# Shaping a minibinder for a CdiA-CT ribonuclease domain

The surface our binder covered ran along an exposed β-strand of the target, with a helix on one side and, on the other, a stretch of sheet, helices and loops rich in charged residues. That target was a bacterial CdiA-CT RNase A domain-containing protein from Nocardiopsaceae bacterium YIM 96095.

Target sequence: MGGHTLDRHVGKDVEWLRRRAERDDLPQASSFTDQRTAEIAISNSLARNQNRIDNWINDADDAGQLVISKDPAGGNVGPIVRRDGSVKDGRKVTIVLRKDPNSDTGYRVHTAYPDK

Starting binder, 93 residues: ENIFNINITLSEKNKLGIQKIKVTITYEVDGEERTFRDTILMYVDEDEDDEDFFETLFYAVYDELGEDDGDFLQENYDEFYNEMYEAFKRAKQ

Structure prediction before any mutation:
Amino acid sequence: MGGHTLDRHVGKDVEWLRRRAERDDLPQASSFTDQRTAEIAISNSLARNQNRIDNWINDADDAGQLVISKDPAGGNVGPIVRRDGSVKDGRKVTIVLRKDPNSDTGYRVHTAYPDK
Amino acid sequence: ENIFNINITLSEKNKLGIQKIKVTITYEVDGEERTFRDTILMYVDEDEDDEDFFETLFYAVYDELGEDDGDFLQENYDEFYNEMYEAFKRAKQ
Repeated sequence: MGGHTLDRHVGKDVEWLRRRAERDDLPQASSFTDQRTAEIAISNSLARNQNRIDNWINDADDAGQLVISKDPAGGNVGPIVRRDGSVKDGRKVTIVLRKDPNSDTGYRVHTAYPDK
Repeated sequence: ENIFNINITLSEKNKLGIQKIKVTITYEVDGEERTFRDTILMYVDEDEDDEDFFETLFYAVYDELGEDDGDFLQENYDEFYNEMYEAFKRAKQ
């Protein structure tokens, strides 16, 4: 697991997320409860979407990233703080993949976070 | 004159439920013109809500562009958000 996920989306509590959403003027900020939760949620989503990932990797078009948006996680994987101040349970995961010819799989997880 | 000149194009969904988005953003920081380009394949597992789709797209672009020009984006957030939203609406027509 690499990219922005650990820095921004793992182990952050509601106060941190609220400050980030305010600091960066984001529509929301969210975090997996911990690294283990993140790894399980991400791994399960990648497995469920392997056909889409394979087609994207082999696509002749120059699409540098694939976003798997709001994929069900099977439970609460961490909090979401919305810009309006509300807090929701993240029961879905959003994953941003980027092509990476230097990796064994041809891609890397750029970022991932709980979603509603 | 707009601070950000944004063009977004959206494909129709393919057989795997994936939609291709091309984003081009031109802006100026300290007198230097900058161009951001990205092509994104977007999959949403269920029926897409335009608002949810836009929020996902906005977050992906904002996060990526913010790696280089995050302070400029924060200073001009409302304009960036509005221009992104207007470009998205034009693309969805």

The binder's third strand paired with target Q65, V67 and S69, while its two helices lay across the charged region. Every structure here was a computer model, and every binding outcome a prediction rather than a measurement. Each round began from the best design so far, the parent sequence.

## Round 1: D52Y/F58L

In the binder's first helix, D52 formed salt bridges with target K70 and K116, and F58 rested on target P27. Predicted binding came back greatly weakened relative to the parent sequence. The variant could not be placed reliably. Losing an acid beside two lysines was a plausible cause, though F58L may have contributed.

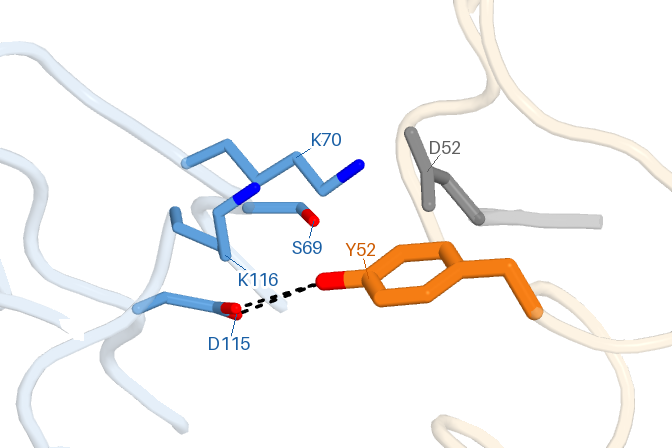
D52Y near target K70 and K116, with the old side chain gray, the new one orange and target residues blue. Here and below, any dashes link polar atoms that lie close in one sampled model; only those that persist from model to model count as bonds in the text.

## Round 2: D52K/Y77Q

Here the lysine-binding D52 changed together with second-helix Y77, which hydrogen-bonded to target D25 and R83. So, this variant versus the parent sequence: it was predicted to bind far more weakly. No trustworthy complex emerged, so repulsion between K52 and the target's lysines remained an inference.

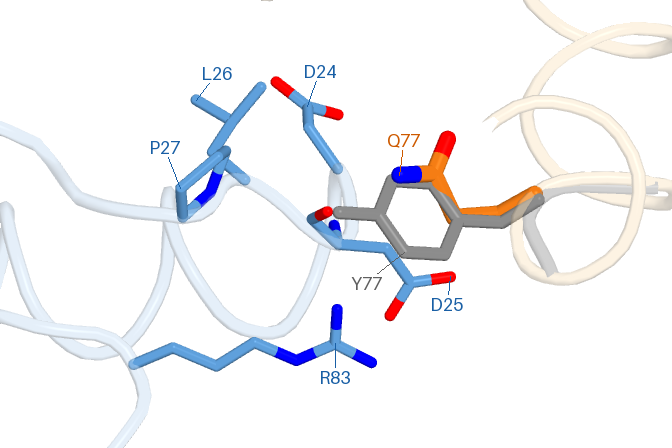
Y77Q, with the variant laid onto the earlier design's pose, near target D25 and R83.

## Round 3: M42F/D63Q

M42, on the binder's pairing strand, touched target V67, while first-helix D63 formed a salt bridge with target R8. The pair was likely neutral for binding, and the parent sequence stayed. F42 reached target S69 as well as V67, but Q63 found no steady partner. A gain may have offset a loss, or neither mattered much.

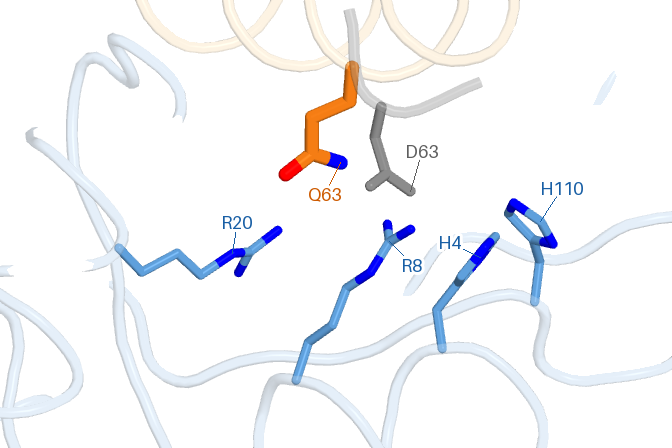
D63Q near target H4, R8, R20 and H110.

## Round 4: T56W/D63Q

First-helix T56 hydrogen-bonded to target S69, and D63 paired with target R8. Relative to the parent sequence, these substitutions made the predicted interaction much weaker. The binder's placement became uncertain. Since D63Q had been tolerated alongside M42F, suspicion fell on tryptophan crowding a threonine-sized space.

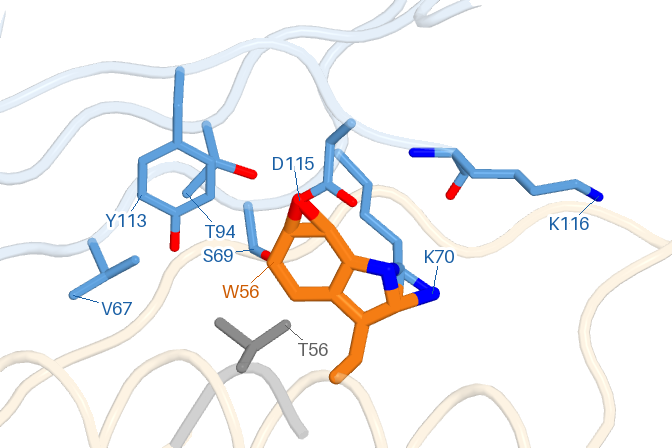
T56W near target V67, S69 and Y113.

## Round 5: L16F/Y43W

Binder loop residue L16 lay against target R52 and N55, and Y43, on the pairing strand, hydrogen-bonded to that arginine. The substitutions left the design a stronger predicted binder, and it became the parent sequence.

F16 met target N51 and N55, while W43 kept the backbone pairing and spread over target R52, I68 and D71. Broader rings probably covered this patch better, though neither could be credited alone.

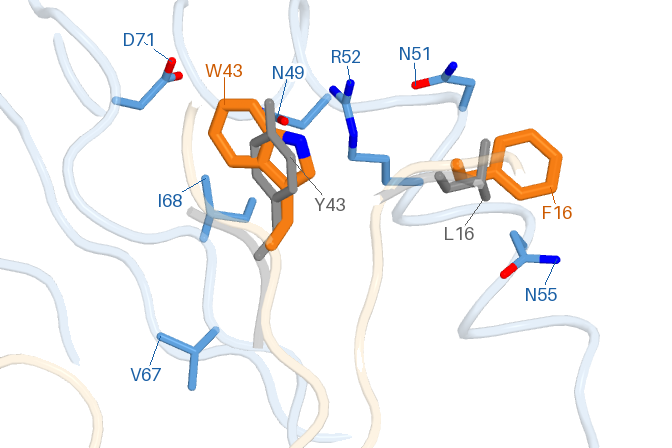
Y43W and L16F near target N51, R52, N55 and I68.

## Round 6: Y59N/Y62W

Both tyrosines sat in the first helix, Y59 against target P27 and Y113, and Y62 against target L26 and D25, whose backbone it hydrogen-bonded. The computed verdict was weakened binding relative to the parent sequence. Both replacements only grazed the target, suggesting that asparagine was too short and tryptophan the wrong shape.

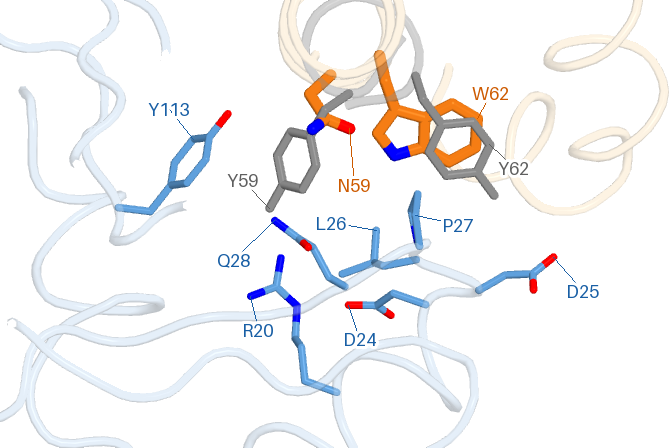
Y59N and Y62W near target D25, L26, P27 and Y113.

## Round 7: L41K/T56I/Y59L

L41, on the pairing strand, nestled against target W56 and L66. Binder T56 bonded to target S69, and Y59 touched target P27 and Y113. Set against the parent sequence, the variant was expected to bind far more weakly. It had no dependable placement. A charge in a hydrophobic site, a lost hydroxyl or a lost ring could each have been responsible.

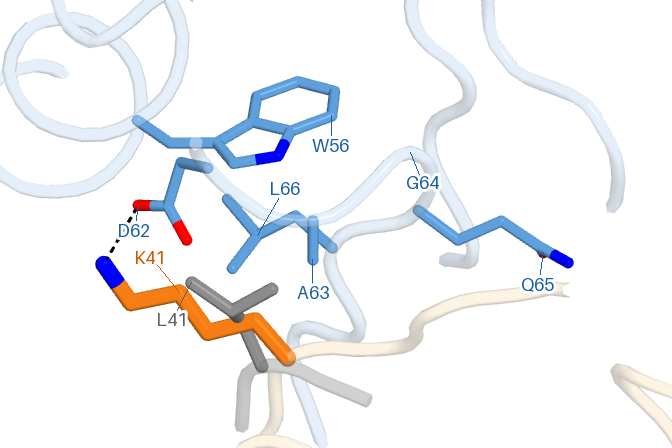
L41K near target W56, D62 and L66.

## Round 8: M42S/D63Q

Binder M42 covered target V67, and D63 still bridged to target R8. This pair was likely very detrimental to binding, relative to the parent sequence. S42 made backbone bonds to target Q65 and V67, previously the partners of binder L41, while Q63 made only faint contact. Round 3 had tolerated D63Q with phenylalanine at 42, on an earlier parent sequence, so the small serine may have let the strand slip.

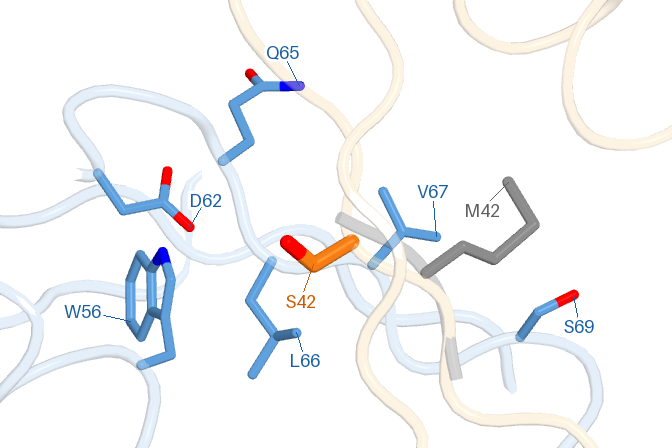
M42S near target Q65, L66 and V67.

## Round 9: W43D/E48S

Binder W43 covered target R52, I68 and D71, and loop residue E48 leaned on target K70. The substitutions made the modelled interaction far weaker than that of the parent sequence. No reliable complex was found. Trading a large ring for an acid near target D71 seemed the likelier problem, but it was not tested alone.

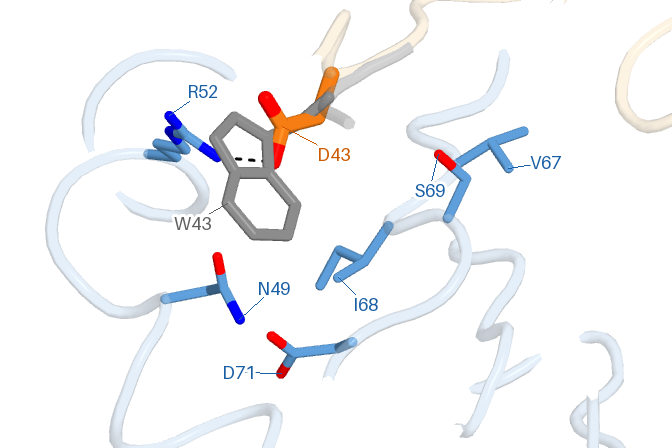
W43D near target R52, I68 and D71.

## Round 10: L41Y/W43F/E64L

Binder L41 lay against target W56 and L66, and W43 against target R52, I68 and D71. First-helix E64 only brushed target Q65 and R98. These substitutions left a stronger binder in the prediction, and all three were carried forward.

Y41 kept the hydrophobic contacts and added a hydrogen bond to target D59, while L64 settled on target Q65. F43 retained R52 and the backbone pairing but covered less. Gains at 41 and 64 may have outweighed that, though their shares were unknown.

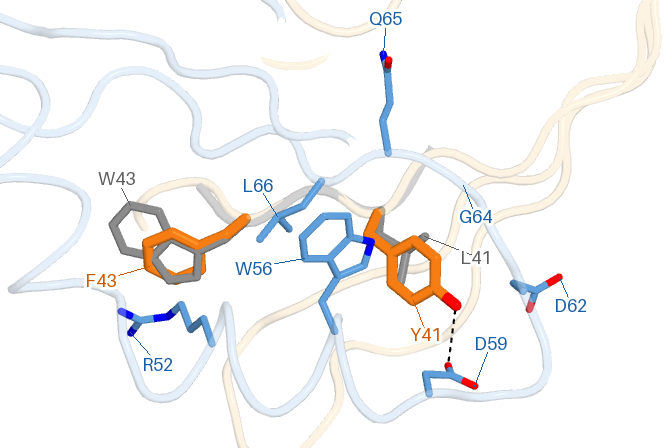
L41Y and W43F near target R52, W56, D59 and L66.

## Round 11: M42V/E48I

Binder M42 sat on target V67, while E48 now hardly reached target S69 and K70. The call was for weakened predicted binding relative to the parent sequence. I48 did contact K70, but V42 only skimmed the target strand. As with serine, a short side chain at 42 probably lacked the reach of methionine or phenylalanine.

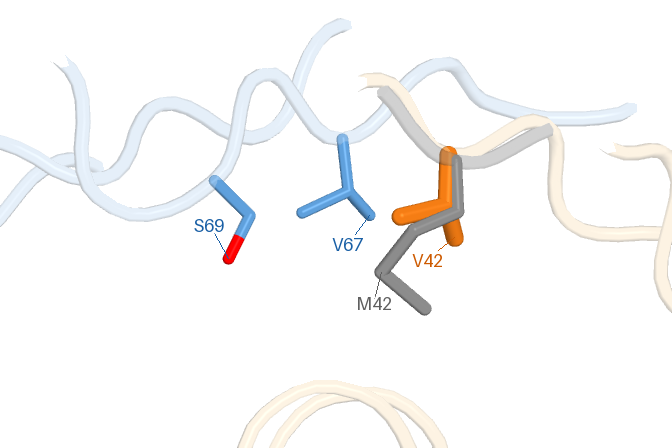
M42V near target V67 and S69.

## Round 12: D52I/A60R

Binder D52 held target K70 and K116, and A60, further along the helix, lightly touched target Q65 and V67. So, versus the parent sequence, this variant was predicted to bind much more weakly. It could not be positioned with confidence. Lost salt bridges, an arginine forced into a small space, or both could explain that.

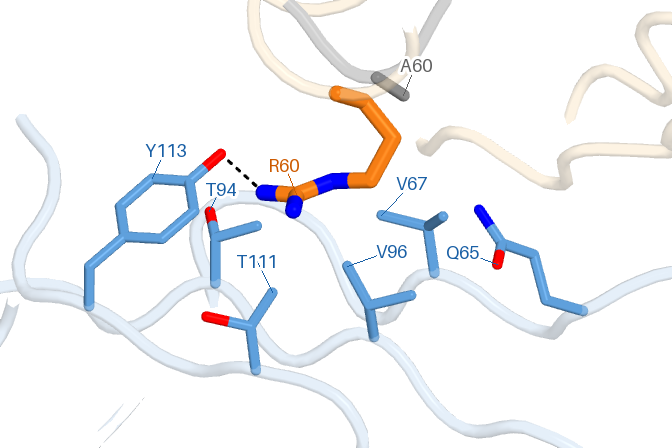
A60R near target Q65, V67 and V96.

## Round 13: F16L/D52E

Binder F16, against target N51 and N55, returned to leucine, and the lysine-binding D52 grew by one methylene. The pair was likely detrimental to binding compared with the parent sequence. L16 kept the loop's contacts, but E52 scarcely reached target K70, and binder E55 lost its bridges to both lysines. The acid's length may therefore have mattered, although F16L could have shared the blame.

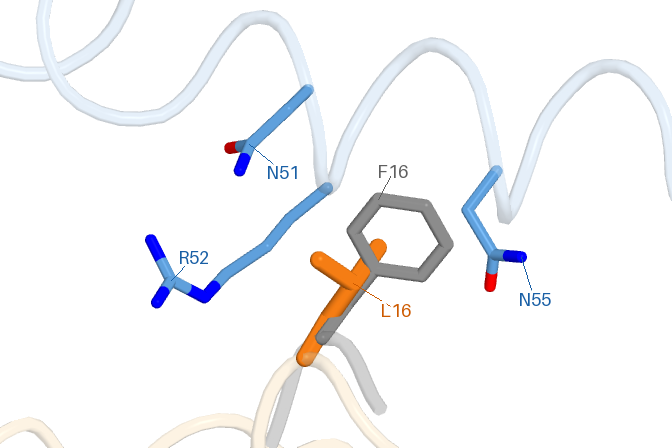
F16L near target N51, R52 and N55.

## Round 14: A60V/Y77S

Binder A60 made only glancing contact with target Q65 and V67, and Y77 lay on target D25 and R83. Relative to the parent sequence, the substitutions made the predicted interaction much stronger, and both were kept.

V60 packed against target V67, and S77 sat by target D24 and hydrogen-bonded to D25. Valine plausibly filled a gap too small for arginine, while serine offered the acidic loop a compact hydrogen-bond donor. Their effects were not separated.

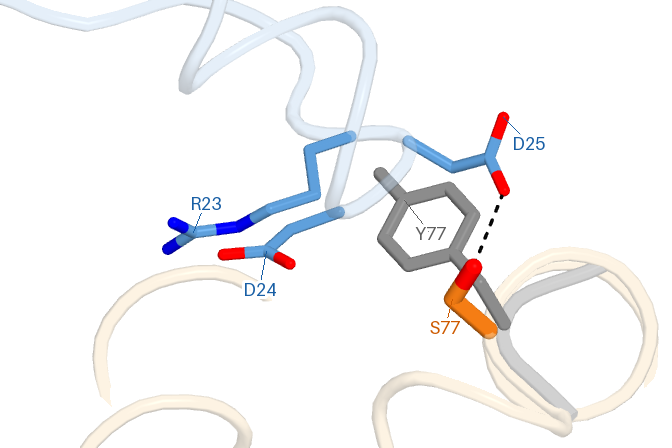
Y77S, with the old binder laid onto the new pose, near target R23, D24 and D25.

## Round 15: I18P/Y41W

I18, in the binder's second strand, touched target R52, and Y41 lay on target W56 while bonding to D59. The substitutions left a weaker predicted binder than the parent sequence. W41 still packed but lost the D59 bond, P18 had no lasting contact, and the neighbouring binder loop lost its hydrogen bonds to target R52 and N55. Proline may have distorted the strand, compounding the missing hydroxyl.

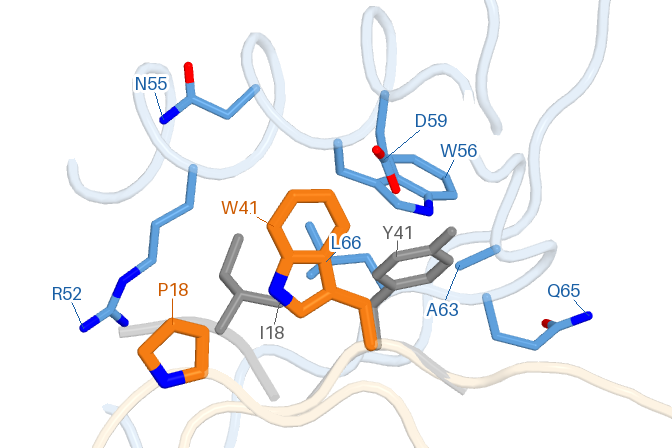
Y41W and I18P near target R52, N55, W56 and D59.

## Round 16: F58Y/D63E/Y81K

Binder F58 covered target L26 and P27, D63 engaged target R8 and H110, and second-helix Y81 rested on target R83. Computed binding came back weakened relative to the parent sequence. Y58 kept its contacts, and E63 reached target R8, R20 and H9, which offered no obvious explanation. However, K81 left R83, and binder S77 and D78 lost their bonds to target D25, so the second helix may have loosened.

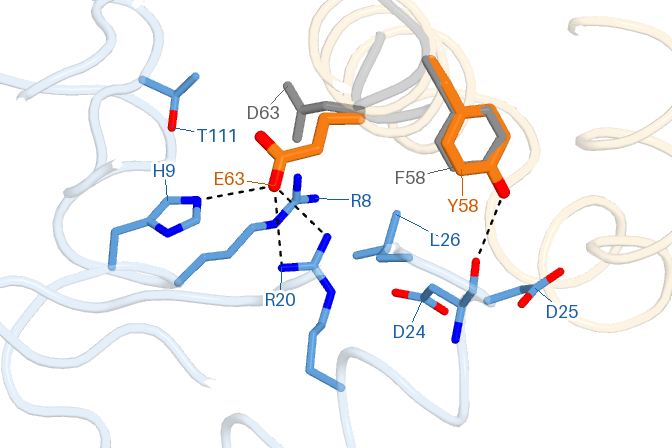
D63E and F58Y near target R8, H9, R20 and L26.

## Round 17: D52E/Y62L

Binder D52 bridged to target K116, and Y62 touched target L26 while hydrogen-bonding to D24. So, against the parent sequence, the variant was expected to bind more weakly. E52 kept its salt bridge this time, whereas L62 held L26 but lost D24. That pointed toward the missing tyrosine, without clearing D52E.

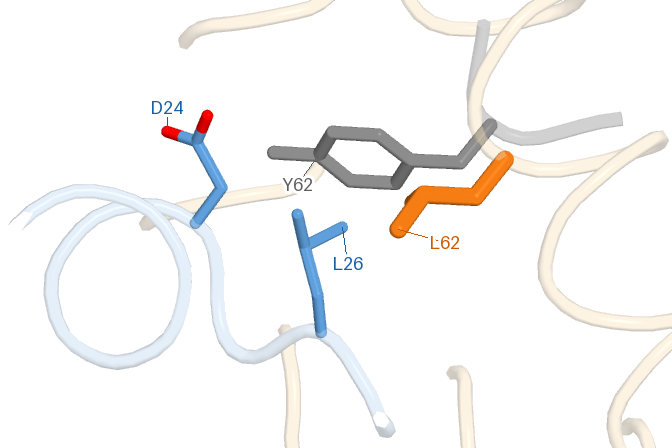
Y62L near target D24 and L26.

## The resulting design: L16F/L41Y/Y43F/A60V/E64L/Y77S

The best design came from round 14 and was predicted to bind far better than the start. It combined rounds 5, 10 and 14, with position 43 passing through tryptophan to phenylalanine.

Final sequence: ENIFNINITLSEKNKFGIQKIKVTITYEVDGEERTFRDTIYMFVDEDEDDEDFFETLFYVVYDLLGEDDGDFLQENSDEFYNEMYEAFKRAKQ

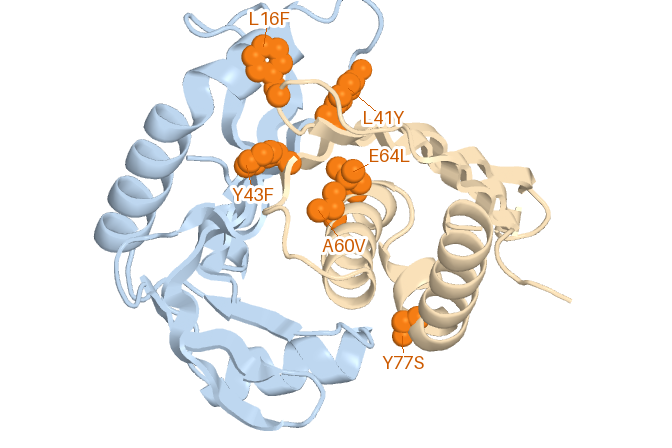
The final complex, with the target pale blue, the binder pale orange and side chains that differ from the start as orange spheres.

So what did this target want? The predictions favored a binder strand paired with target Q65, V67 and S69. It carried tyrosine at 41 to reach target W56 and D59, a sizeable hydrophobic residue at 42, and an aromatic at 43 against target R52, with F16 and I18 nearby.

In the first helix, they favored valine at 60 and leucine at 64 against the target strand, and rings at 58, 59 and 62 over the target's D24 to P27 segment. Aspartate at 52 faced the target's lysines, and every variant replacing it fared worse, whereas D63 proved replaceable in one pairing. In the second helix, S77 and Y81 suited target D25 and R83.

Because substitutions always came in groups, these preferences remained inferences. With that caution, the predictions argued against charges at 41 or 43, short side chains at 42, bulky ones at 56 or 60, proline at 18, and giving up the tyrosines at 59 and 62.